# An antibody Fv against a bacterial S4 domain protein

The target is a bacterial RNA-binding S4 domain-containing protein.

Target sequence: MNVQHFELDREFITLDNLLKFLAIASSGGAAKVMVAEGLVKVNGEIEQRKTRKLRAGDVVRVHGGEEIHITGGVSPQ

Starting Fv, with heavy (HC) and light (LC) chains each numbered sequentially: VH: EVQLVQSGAEVKKPGASVKVSCKASGYSFTNNWIHWVRQAPGQGLEWIGGIYPNHGRTKYRQKFQGRVTMTADTSTSTVYMELSSLRSEDTAVYYCARSGSPRFLLSSPFPFAVWGQGTLVTVSS VL: DVQVTQSPSSLSASVGDRVTITCRSSQSLERSPDTSELSWYLHKPGKAPQLLIYEASNRESGVPDRFSGSGSGTDFTLTISSLQPEDFATYYCMQTYSTLQTFGQGTKVEIK

Computed backbone of the complex, before any changes:
Amino acid sequence: MNVQHFELDREFITLDNLLKFLAIASSGGAAKVMVAEGLVKVNGEIEQRKTRKLRAGDVVRVHGGEEIHITGGVSPQ
Amino acid sequence: EVQLVQSGAEVKKPGASVKVSCKASGYSFTNNWIHWVRQAPGQGLEWIGGIYPNHGRTKYRQKFQGRVTMTADTSTSTVYMELSSLRSEDTAVYYCARSGSPRFLLSSPFPFAVWGQGTLVTVSS
Amino acid sequence: DVQVTQSPSSLSASVGDRVTITCRSSQSLERSPDTSELSWYLHKPGKAPQLLIYEASNRESGVPDRFSGSGSGTDFTLTISSLQPEDFATYYCMQTYSTLQTFGQGTKVEIK
Repeated sequence: MNVQHFELDREFITLDNLLKFLAIASSGGAAKVMVAEGLVKVNGEIEQRKTRKLRAGDVVRVHGGEEIHITGGVSPQ
Repeated sequence: EVQLVQSGAEVKKPGASVKVSCKASGYSFTNNWIHWVRQAPGQGLEWIGGIYPNHGRTKYRQKFQGRVTMTADTSTSTVYMELSSLRSEDTAVYYCARSGSPRFLLSSPFPFAVWGQGTLVTVSS
Repeated sequence: DVQVTQSPSSLSASVGDRVTITCRSSQSLERSPDTSELSWYLHKPGKAPQLLIYEASNRESGVPDRFSGSGSGTDFTLTISSLQPEDFATYYCMQTYSTLQTFGQGTKVEIK
């Protein structure tokens, strides 16, 4: 299992943006397809909301691939 | 303050390689992509590729695949771009750029908000 | 590959003029209904490019409000409402919808 950490520099990142940012998906469209097809879990459960907000403490698992632990972040004001 | 400082100008012969450095300061080096963009004389900006130092992952434009290698040295906060089998058409100013905002307030992590000063690479016989 | 094409390739204008530059993408850059992955840059000889606009319409910090961006999907516009002497430069759009980023060919703005 390849466990990696992603440190937030903001309150959240959306799931589709994370997948694109890390180049796990080749585009925003590819990321949305990945999520819609059920290839991604958040906190152990299949996530099909393409714009799911990910915050510190969330764990993203890509089927057959990486596990990404979200860290850091900025508290809401 | 977020800064990218590049190595100095290079003169190379056709067939040689060049390795340009980009030293980062003022932010968490490993958590942002560093991209390389060049501009040949009389031409526009051309994206070459990028590296995400934290994971070591790279992405290259197909026309450079096989000739370009990007690496990172986390101990010196420096990214390197090496371009091999140089041709005269590789003469250009090479820029490094960081994706995302320098101040963690940008809503999108993808635009190139911070740029290095550029490195002129001249390939001539 | 996602291509972006700018128009015009060059233009001449006077100080105070309103300048409009367009960028057209080969496919939609829309990430969500209000968000397109298109940014605009200013580039002067001997200097690094400078980010002006991100996500089609958001002005980067420190950029004068005479610069504005608009458009969505495939068609985008950069507007300079009142051209200043320091605004002559080459302007580029760039798509980041794909992880293989692409610049437009550039638009040179010359002060007459």

All structures and binding outcomes here are computational predictions, and none has been measured.

## The edges of the interface

The first variant carries LC P33->E, at a CDR-L1 proline that has no lasting contact with the target. When this mutation is introduced into the starting design, predicted binding improves, and it is carried forward. The glutamate makes no lasting contact either, so the contacts do not explain the gain. Removing proline may let the loop settle differently.

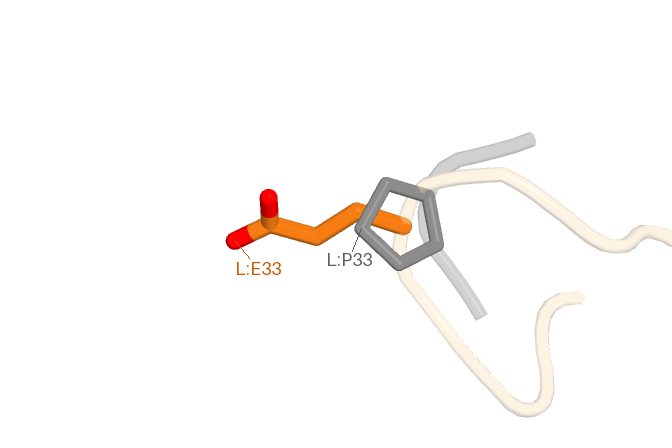
LC P33->E, with the old side chain gray and the new one orange; target residues, blue in close-ups, are too distant to appear here. In every panel, a dashed line is a polar contact in that particular model; the text goes by what most predictions agree on, which may be fewer bonds.

HC R57->L replaces a CDR-H2 arginine that lies against target L22 and forms a salt bridge with target E66. Applied to the best design so far, it is predicted to disfavor binding strongly and is dropped. The complex cannot be modelled with confidence. Leucine could plausibly supply nonpolar contact but cannot pair with a carboxylate, which suggests that the charge matters.

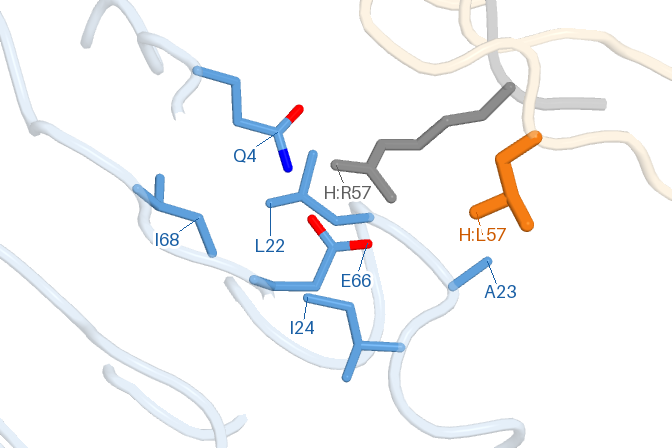
HC R57->L near target Q4, L22, I24 and E66.

## CDR-L3 and the surface around target F21

LC Y97->L and LC T99->Y change CDR-L3 together. LC Y97 rests on target S27 and G28 and hydrogen bonds to the backbone of G28 and G29, while LC T99 touches target A23 and S26 and bonds to the S26 backbone. The modelled interaction loses much of its strength against the best design so far, and neither mutation is kept. No reliable binding geometry emerges, and the pair alone cannot show which change is responsible.

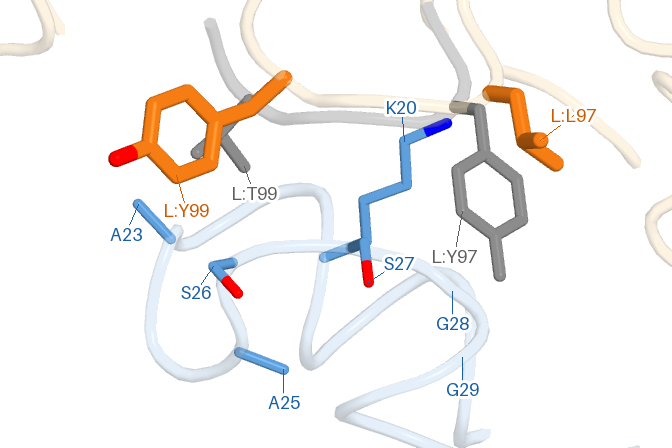
LC Y97->L and LC T99->Y beside target A23, S26, S27, G28 and G29.

The next variant combines HC W33->L with LC Y97->H. The CDR-H1 tryptophan covers target F21, L22 and A23 and hydrogen bonds to the F21 backbone; the tyrosine lies along target S27 to G29. Predicted binding is worse than that of the best design so far, so both are discarded. Leucine retains only the packing against F21, and histidine only the main-chain bond to G28. Nearby, HC H55 and HC R57 lose contact with target L22, although HC N31 and HC Y52 gain some packing. Either smaller side chain could account for the decline.

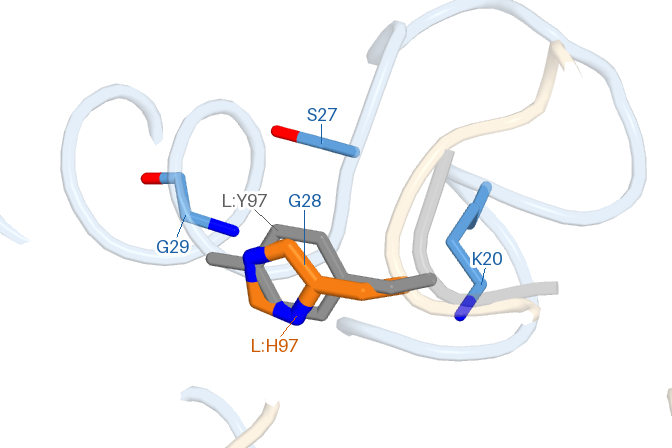
LC Y97->H with target K20, S27, G28 and G29.

HC W33->D alone puts a short acid in place of the ring that spans target F21 to A23. Swap it in and the Fv ends up a far weaker binder in the prediction, so tryptophan stays. The variant has no dependable placement on the target. Aspartate probably suits the site poorly because it brings charge to a nonpolar patch and cannot donate a hydrogen bond to a backbone carbonyl.

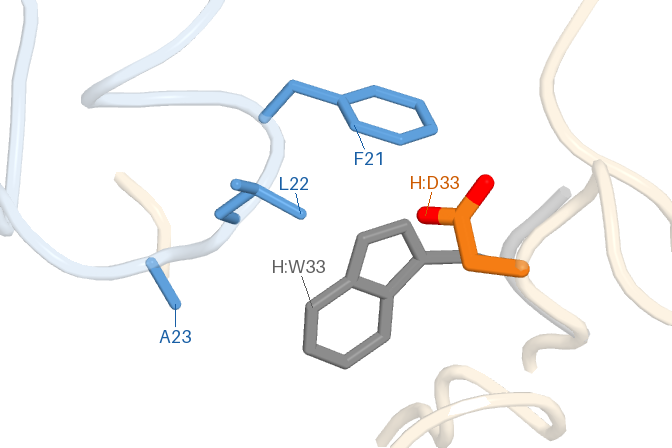
HC W33->D laid onto the earlier design's pose, with target F21, L22 and A23.

LC T99->Y now appears by itself, replacing the threonine that meets target A23 and S26. In the modelled complex, this variant is predicted to bind less favorably than the best design so far and is set aside. Tyrosine preserves the packing and the bond between main chains, but the additional hydrogen bond to the S26 backbone disappears. Threonine's hydroxyl, close to its own backbone, seems better placed for that role. The larger loss in the earlier pair suggests that LC Y97->L added harm there.

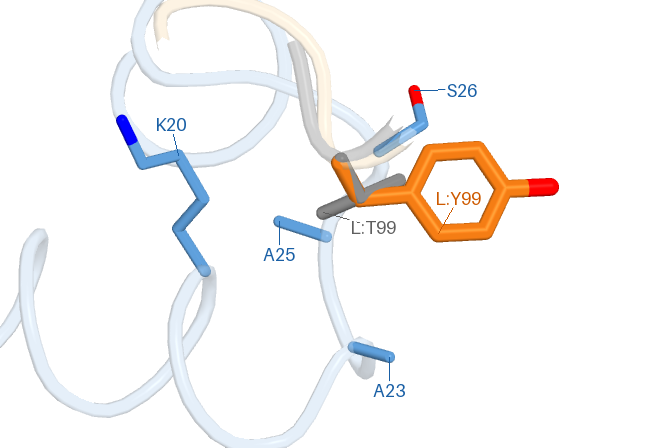
LC T99->Y beside target K20, A23, A25 and S26.

HC Y52->W and HC F110->W enlarge two aromatic residues. The first, in CDR-H2, contacts target F6, F21 and L22; the second, in CDR-H3, contacts target N17, K20 and F21. When both enter the best design so far, predicted binding declines sharply, and they are rejected. The modelled arrangement is too uncertain to assign contacts. Crowding around F21 is plausible, though neither mutation can be singled out.

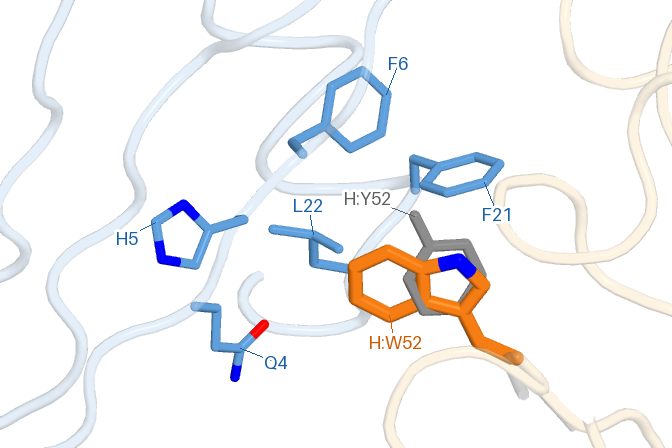
HC Y52->W among target Q4, F6, F21 and L22.

## Heavy-chain loops along target E7 to I13

HC L106->E alters a CDR-H3 leucine that only grazes target R10. Applied to the best design so far, it is binding-neutral in the calculation and is not adopted. Glutamate finds no stable partner despite the nearby arginine, so an opposite charge in the neighborhood does not guarantee a salt bridge.

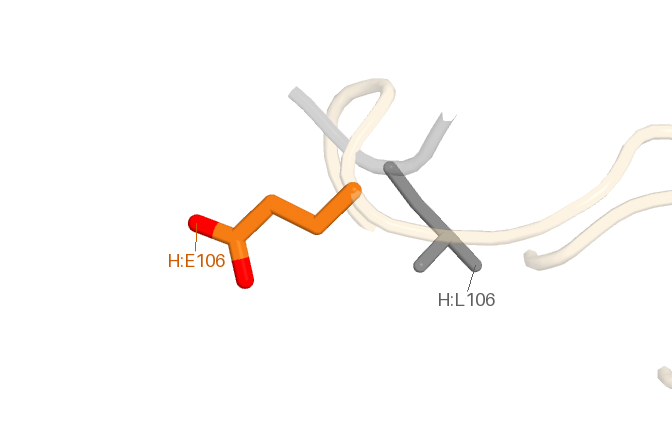
HC L106->E, with no target residue close enough to be drawn.

HC P109->L replaces a CDR-H3 proline that sits against target F21. The modelled interaction keeps about the strength of the best design so far, and proline remains. Leucine touches target R10, I13 and N17 as well as F21, and the backbone of LC Y97 gains a hydrogen bond to target K20. The contacts do not explain why this broader footprint brings no clear benefit.

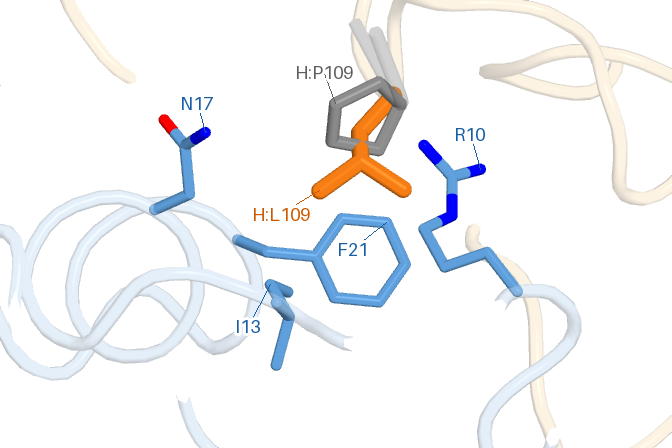
HC P109->L with target R10, I13, N17 and F21.

HC N31->V removes a CDR-H1 asparagine that touches target E7 and hydrogen bonds to its backbone. Computed binding after the mutation is worse than that of the best design so far, and asparagine is retained. Valine still touches E7, and LC R31 gains packing against target N17, but the bond to E7 is gone. The likely cost is the missing amide, whose polar contact valine cannot reproduce.

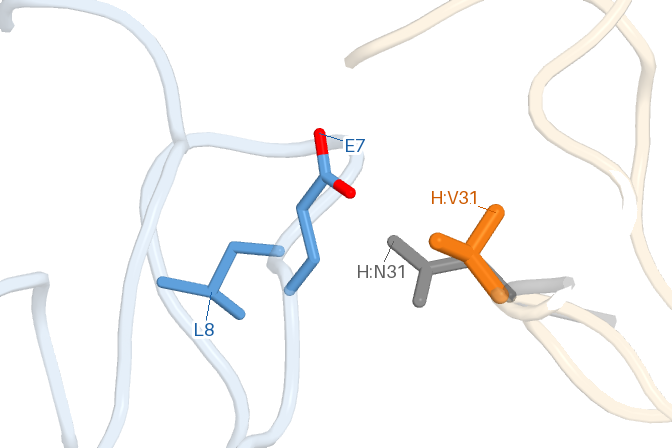
HC N31->V next to target E7 and L8.

## The target's helical face

LC R31->D and LC Y97->E add two acids to the light chain. The CDR-L1 arginine hydrogen bonds to target N17, while the tyrosine lies on target S27 and G28 and bonds to the backbone of G28 and G29. Swap in both and the Fv ends up a stronger predicted binder, becoming the best design so far.

LC E97 gives up the S27 contact, keeps the others and adds a hydrogen bond to the G28 backbone. A carboxylate suits the exposed backbone NH groups at the start of a helix, where these glycines appear to sit. LC D31 loses the N17 bond and lies near the like-charged target D16, although target K32 may offer compensation. The gain belongs to the pair, since neither mutation is tested alone.

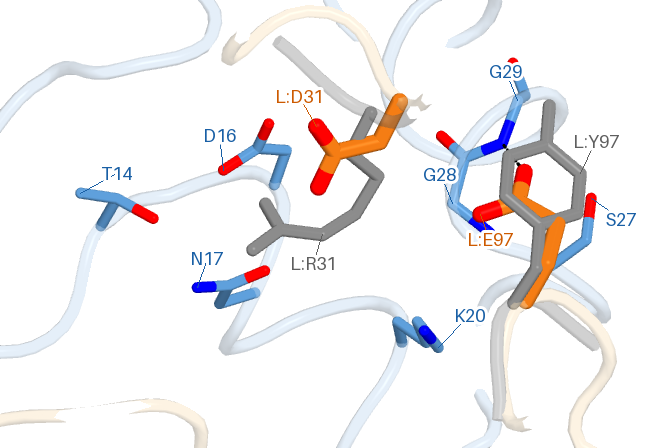
LC R31->D and LC Y97->E with target D16, N17, K20, S27, G28 and G29.

HC W33->F keeps an aromatic ring where tryptophan contacts target F21 and A23 and bonds to the F21 backbone. In simulations, this variant is predicted to bind far less favorably than the best design so far and is dropped. Phenylalanine touches target F21 and L22 but makes no hydrogen bond, and LC E97 loses part of its hold on target G28. Leucine, aspartate and phenylalanine all lack tryptophan's breadth and its indole NH, so the site probably depends on one or both.

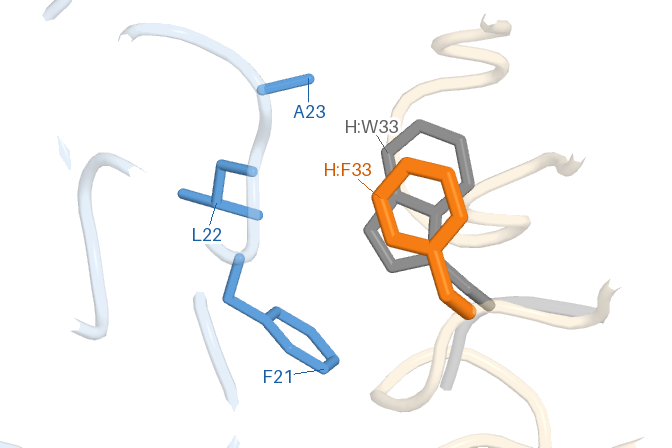
HC W33->F against target F21, L22 and A23.

## The rim at target R10

HC L106->N puts a neutral polar group in place of the leucine, which in this design brushes target R10 and E11. When it is introduced into the best design so far, predicted binding holds steady, and the mutation is not kept. Asparagine forms no persistent contact, suggesting that leucine's light touch contributes little.

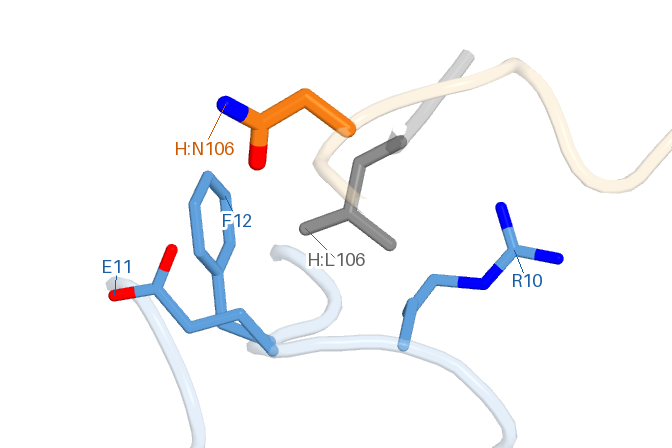
HC L106->N near target R10, E11 and F12.

HC L106->V shortens the same side chain beside target R10 and E11 while leaving it nonpolar. Applied to the best design so far, it is predicted to be binding-neutral, and leucine stays. Valine also fails to engage the target consistently. With acidic, polar and smaller nonpolar replacements all tolerated, this side chain probably faces mostly solvent.

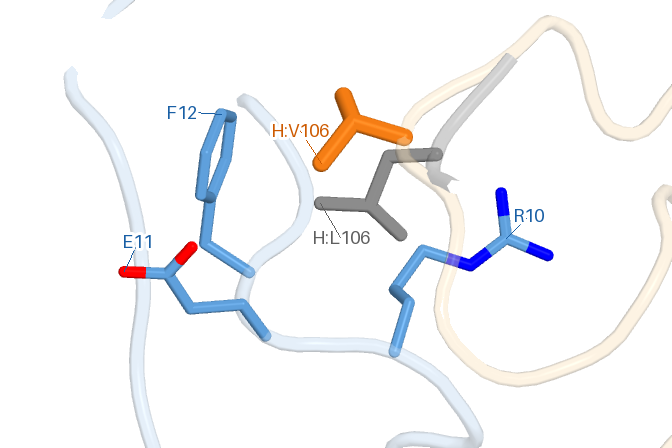
HC L106->V near target R10, E11 and F12.

## The heavy chain around target F6 and F21

HC Y52->R is paired with LC S32->D. The tyrosine lies against target F6, F21 and L22, and the CDR-L1 serine against target K32. The computed interaction keeps roughly the strength of the best design so far, and neither mutation is carried forward.

Arginine holds on to L22 and hydrogen bonds to target Q4, while aspartate still touches K32 but sits near the negative target D16. Neighboring CDR-H2 residues lose contacts with target Q4, H5 and L22, and HC S28 gains a bond to target E7. New polar contacts may offset lost packing, but the two mutations cannot be separated.

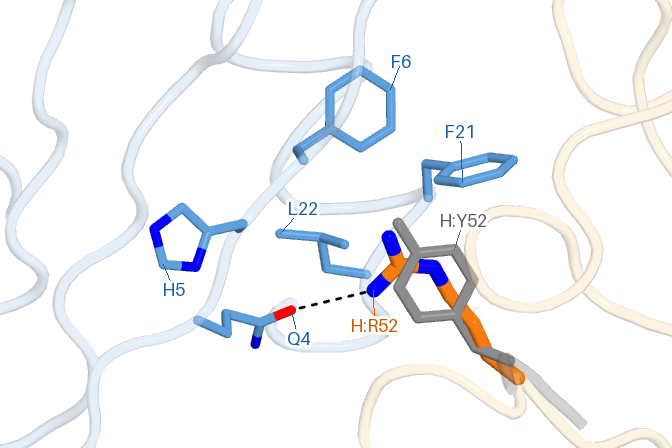
HC Y52->R with target Q4, H5, F6, F21 and L22.

HC Y52->V puts a short branched residue where the ring meets target F6, F21 and L22. Predicted binding is far worse than that of the best design so far, so tyrosine is retained. Valine has no sustained contact, and HC N54 loses its bond to the backbone of target H5, though HC N31 picks up target F6. Reach appears important here, since the long arginine still touches L22 and is tolerated in its paired variant.

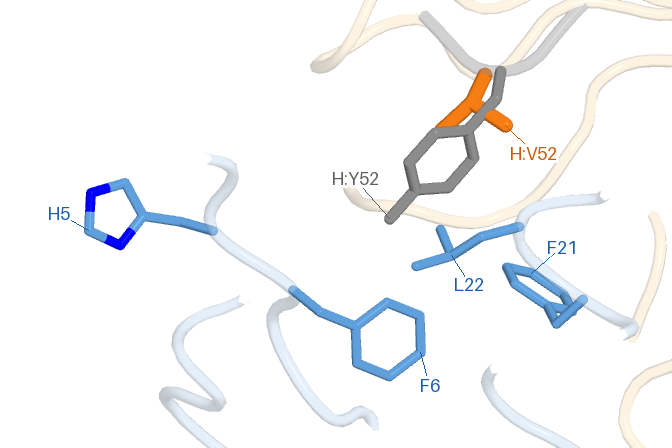
HC Y52->V with target H5, F6, F21 and L22.

HC N32->S trims a CDR-H1 residue in marginal contact with target D9 and F21. Swap it in and the Fv is expected to bind much like the best design so far, which stays unchanged. Serine just skims F21, and neither side chain seems to contribute much to the interface.

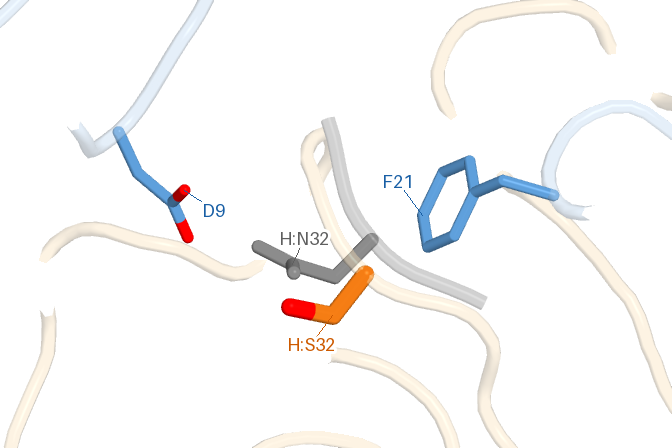
HC N32->S near target D9 and F21.

HC P109->L returns, again replacing the proline against target F21, but now in a design with LC D31 and LC E97. In the modelled complex, this variant is predicted to bind more favorably than the best design so far and is kept. Leucine again reaches target R10, I13, N17 and F21. A backbone hydrogen bond to R10 passes from HC S107 to HC L106, and HC F110 loses contact with N17.

Fuller packing and a small loop adjustment may underlie the gain. Yet leucine touched the same residues when it was neutral, so its contacts alone do not explain the difference, and its value seems to depend on the rest of the design.

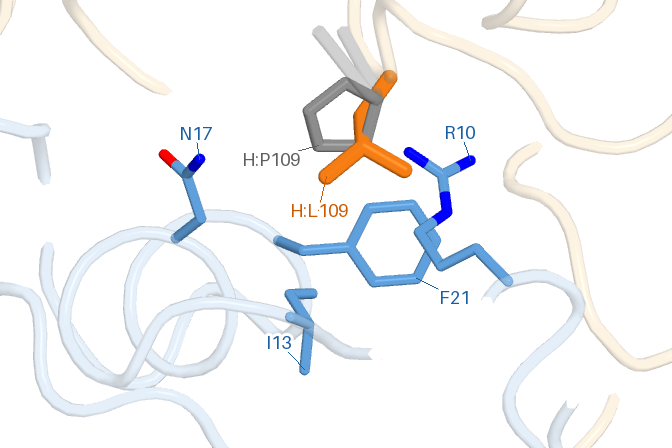
HC P109->L among target R10, I13, N17 and F21.

## The whole interface

The best design overall carries LC P33->E, LC R31->D, LC Y97->E and HC P109->L. Its predicted binding is far better than that of the start, and its interface is modelled with moderate confidence.

Final sequence: VH: EVQLVQSGAEVKKPGASVKVSCKASGYSFTNNWIHWVRQAPGQGLEWIGGIYPNHGRTKYRQKFQGRVTMTADTSTSTVYMELSSLRSEDTAVYYCARSGSPRFLLSSLFPFAVWGQGTLVTVSS VL: DVQVTQSPSSLSASVGDRVTITCRSSQSLEDSEDTSELSWYLHKPGKAPQLLIYEASNRESGVPDRFSGSGSGTDFTLTISSLQPEDFATYYCMQTESTLQTFGQGTKVEIK

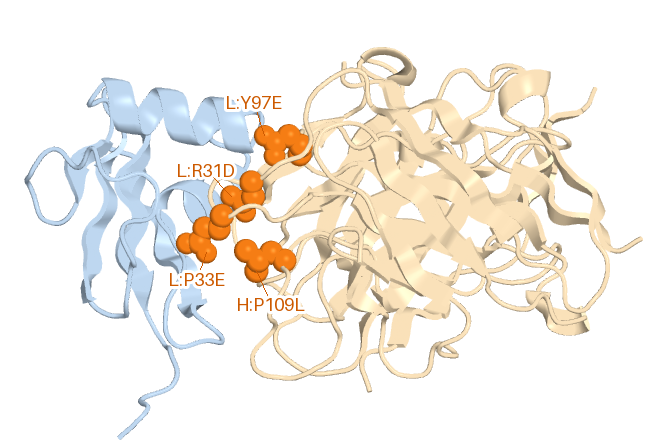
The final complex, with the target pale blue, the binder pale orange and side chains that differ from the start as orange spheres.

The predictions favor a binder that surrounds target F21 and L22 with large side chains. Tryptophan at HC 33 is the clearest preference, providing both broad packing and a bond to the target backbone. HC 52 needs reach, as tyrosine offers, while HC F110 and, with the final light chain, HC L109 extend the nonpolar cover.

Around this center, the models favor well-placed polar groups: arginine at HC 57 for target E66, asparagine at HC 31 for the backbone of target E7, and threonine at LC 99 for that of target S26. The acids LC D31 and LC E97 are favored together. In the final model, the first pairs with target K32 despite the nearby D16, and the second bonds to the backbone of target G28 and G29. LC E37, never varied, pairs with target K20. Glutamate is preferred to proline at LC 33 without any steady contact, and HC 106 and HC 32 tolerate the replacements tried.

The changes to avoid, by these predictions, are shrinking or charging HC W33, shortening HC Y52, enlarging HC Y52 and HC F110 together, and trading the surrounding salt bridges and hydrogen bonds for side chains that offer only packing.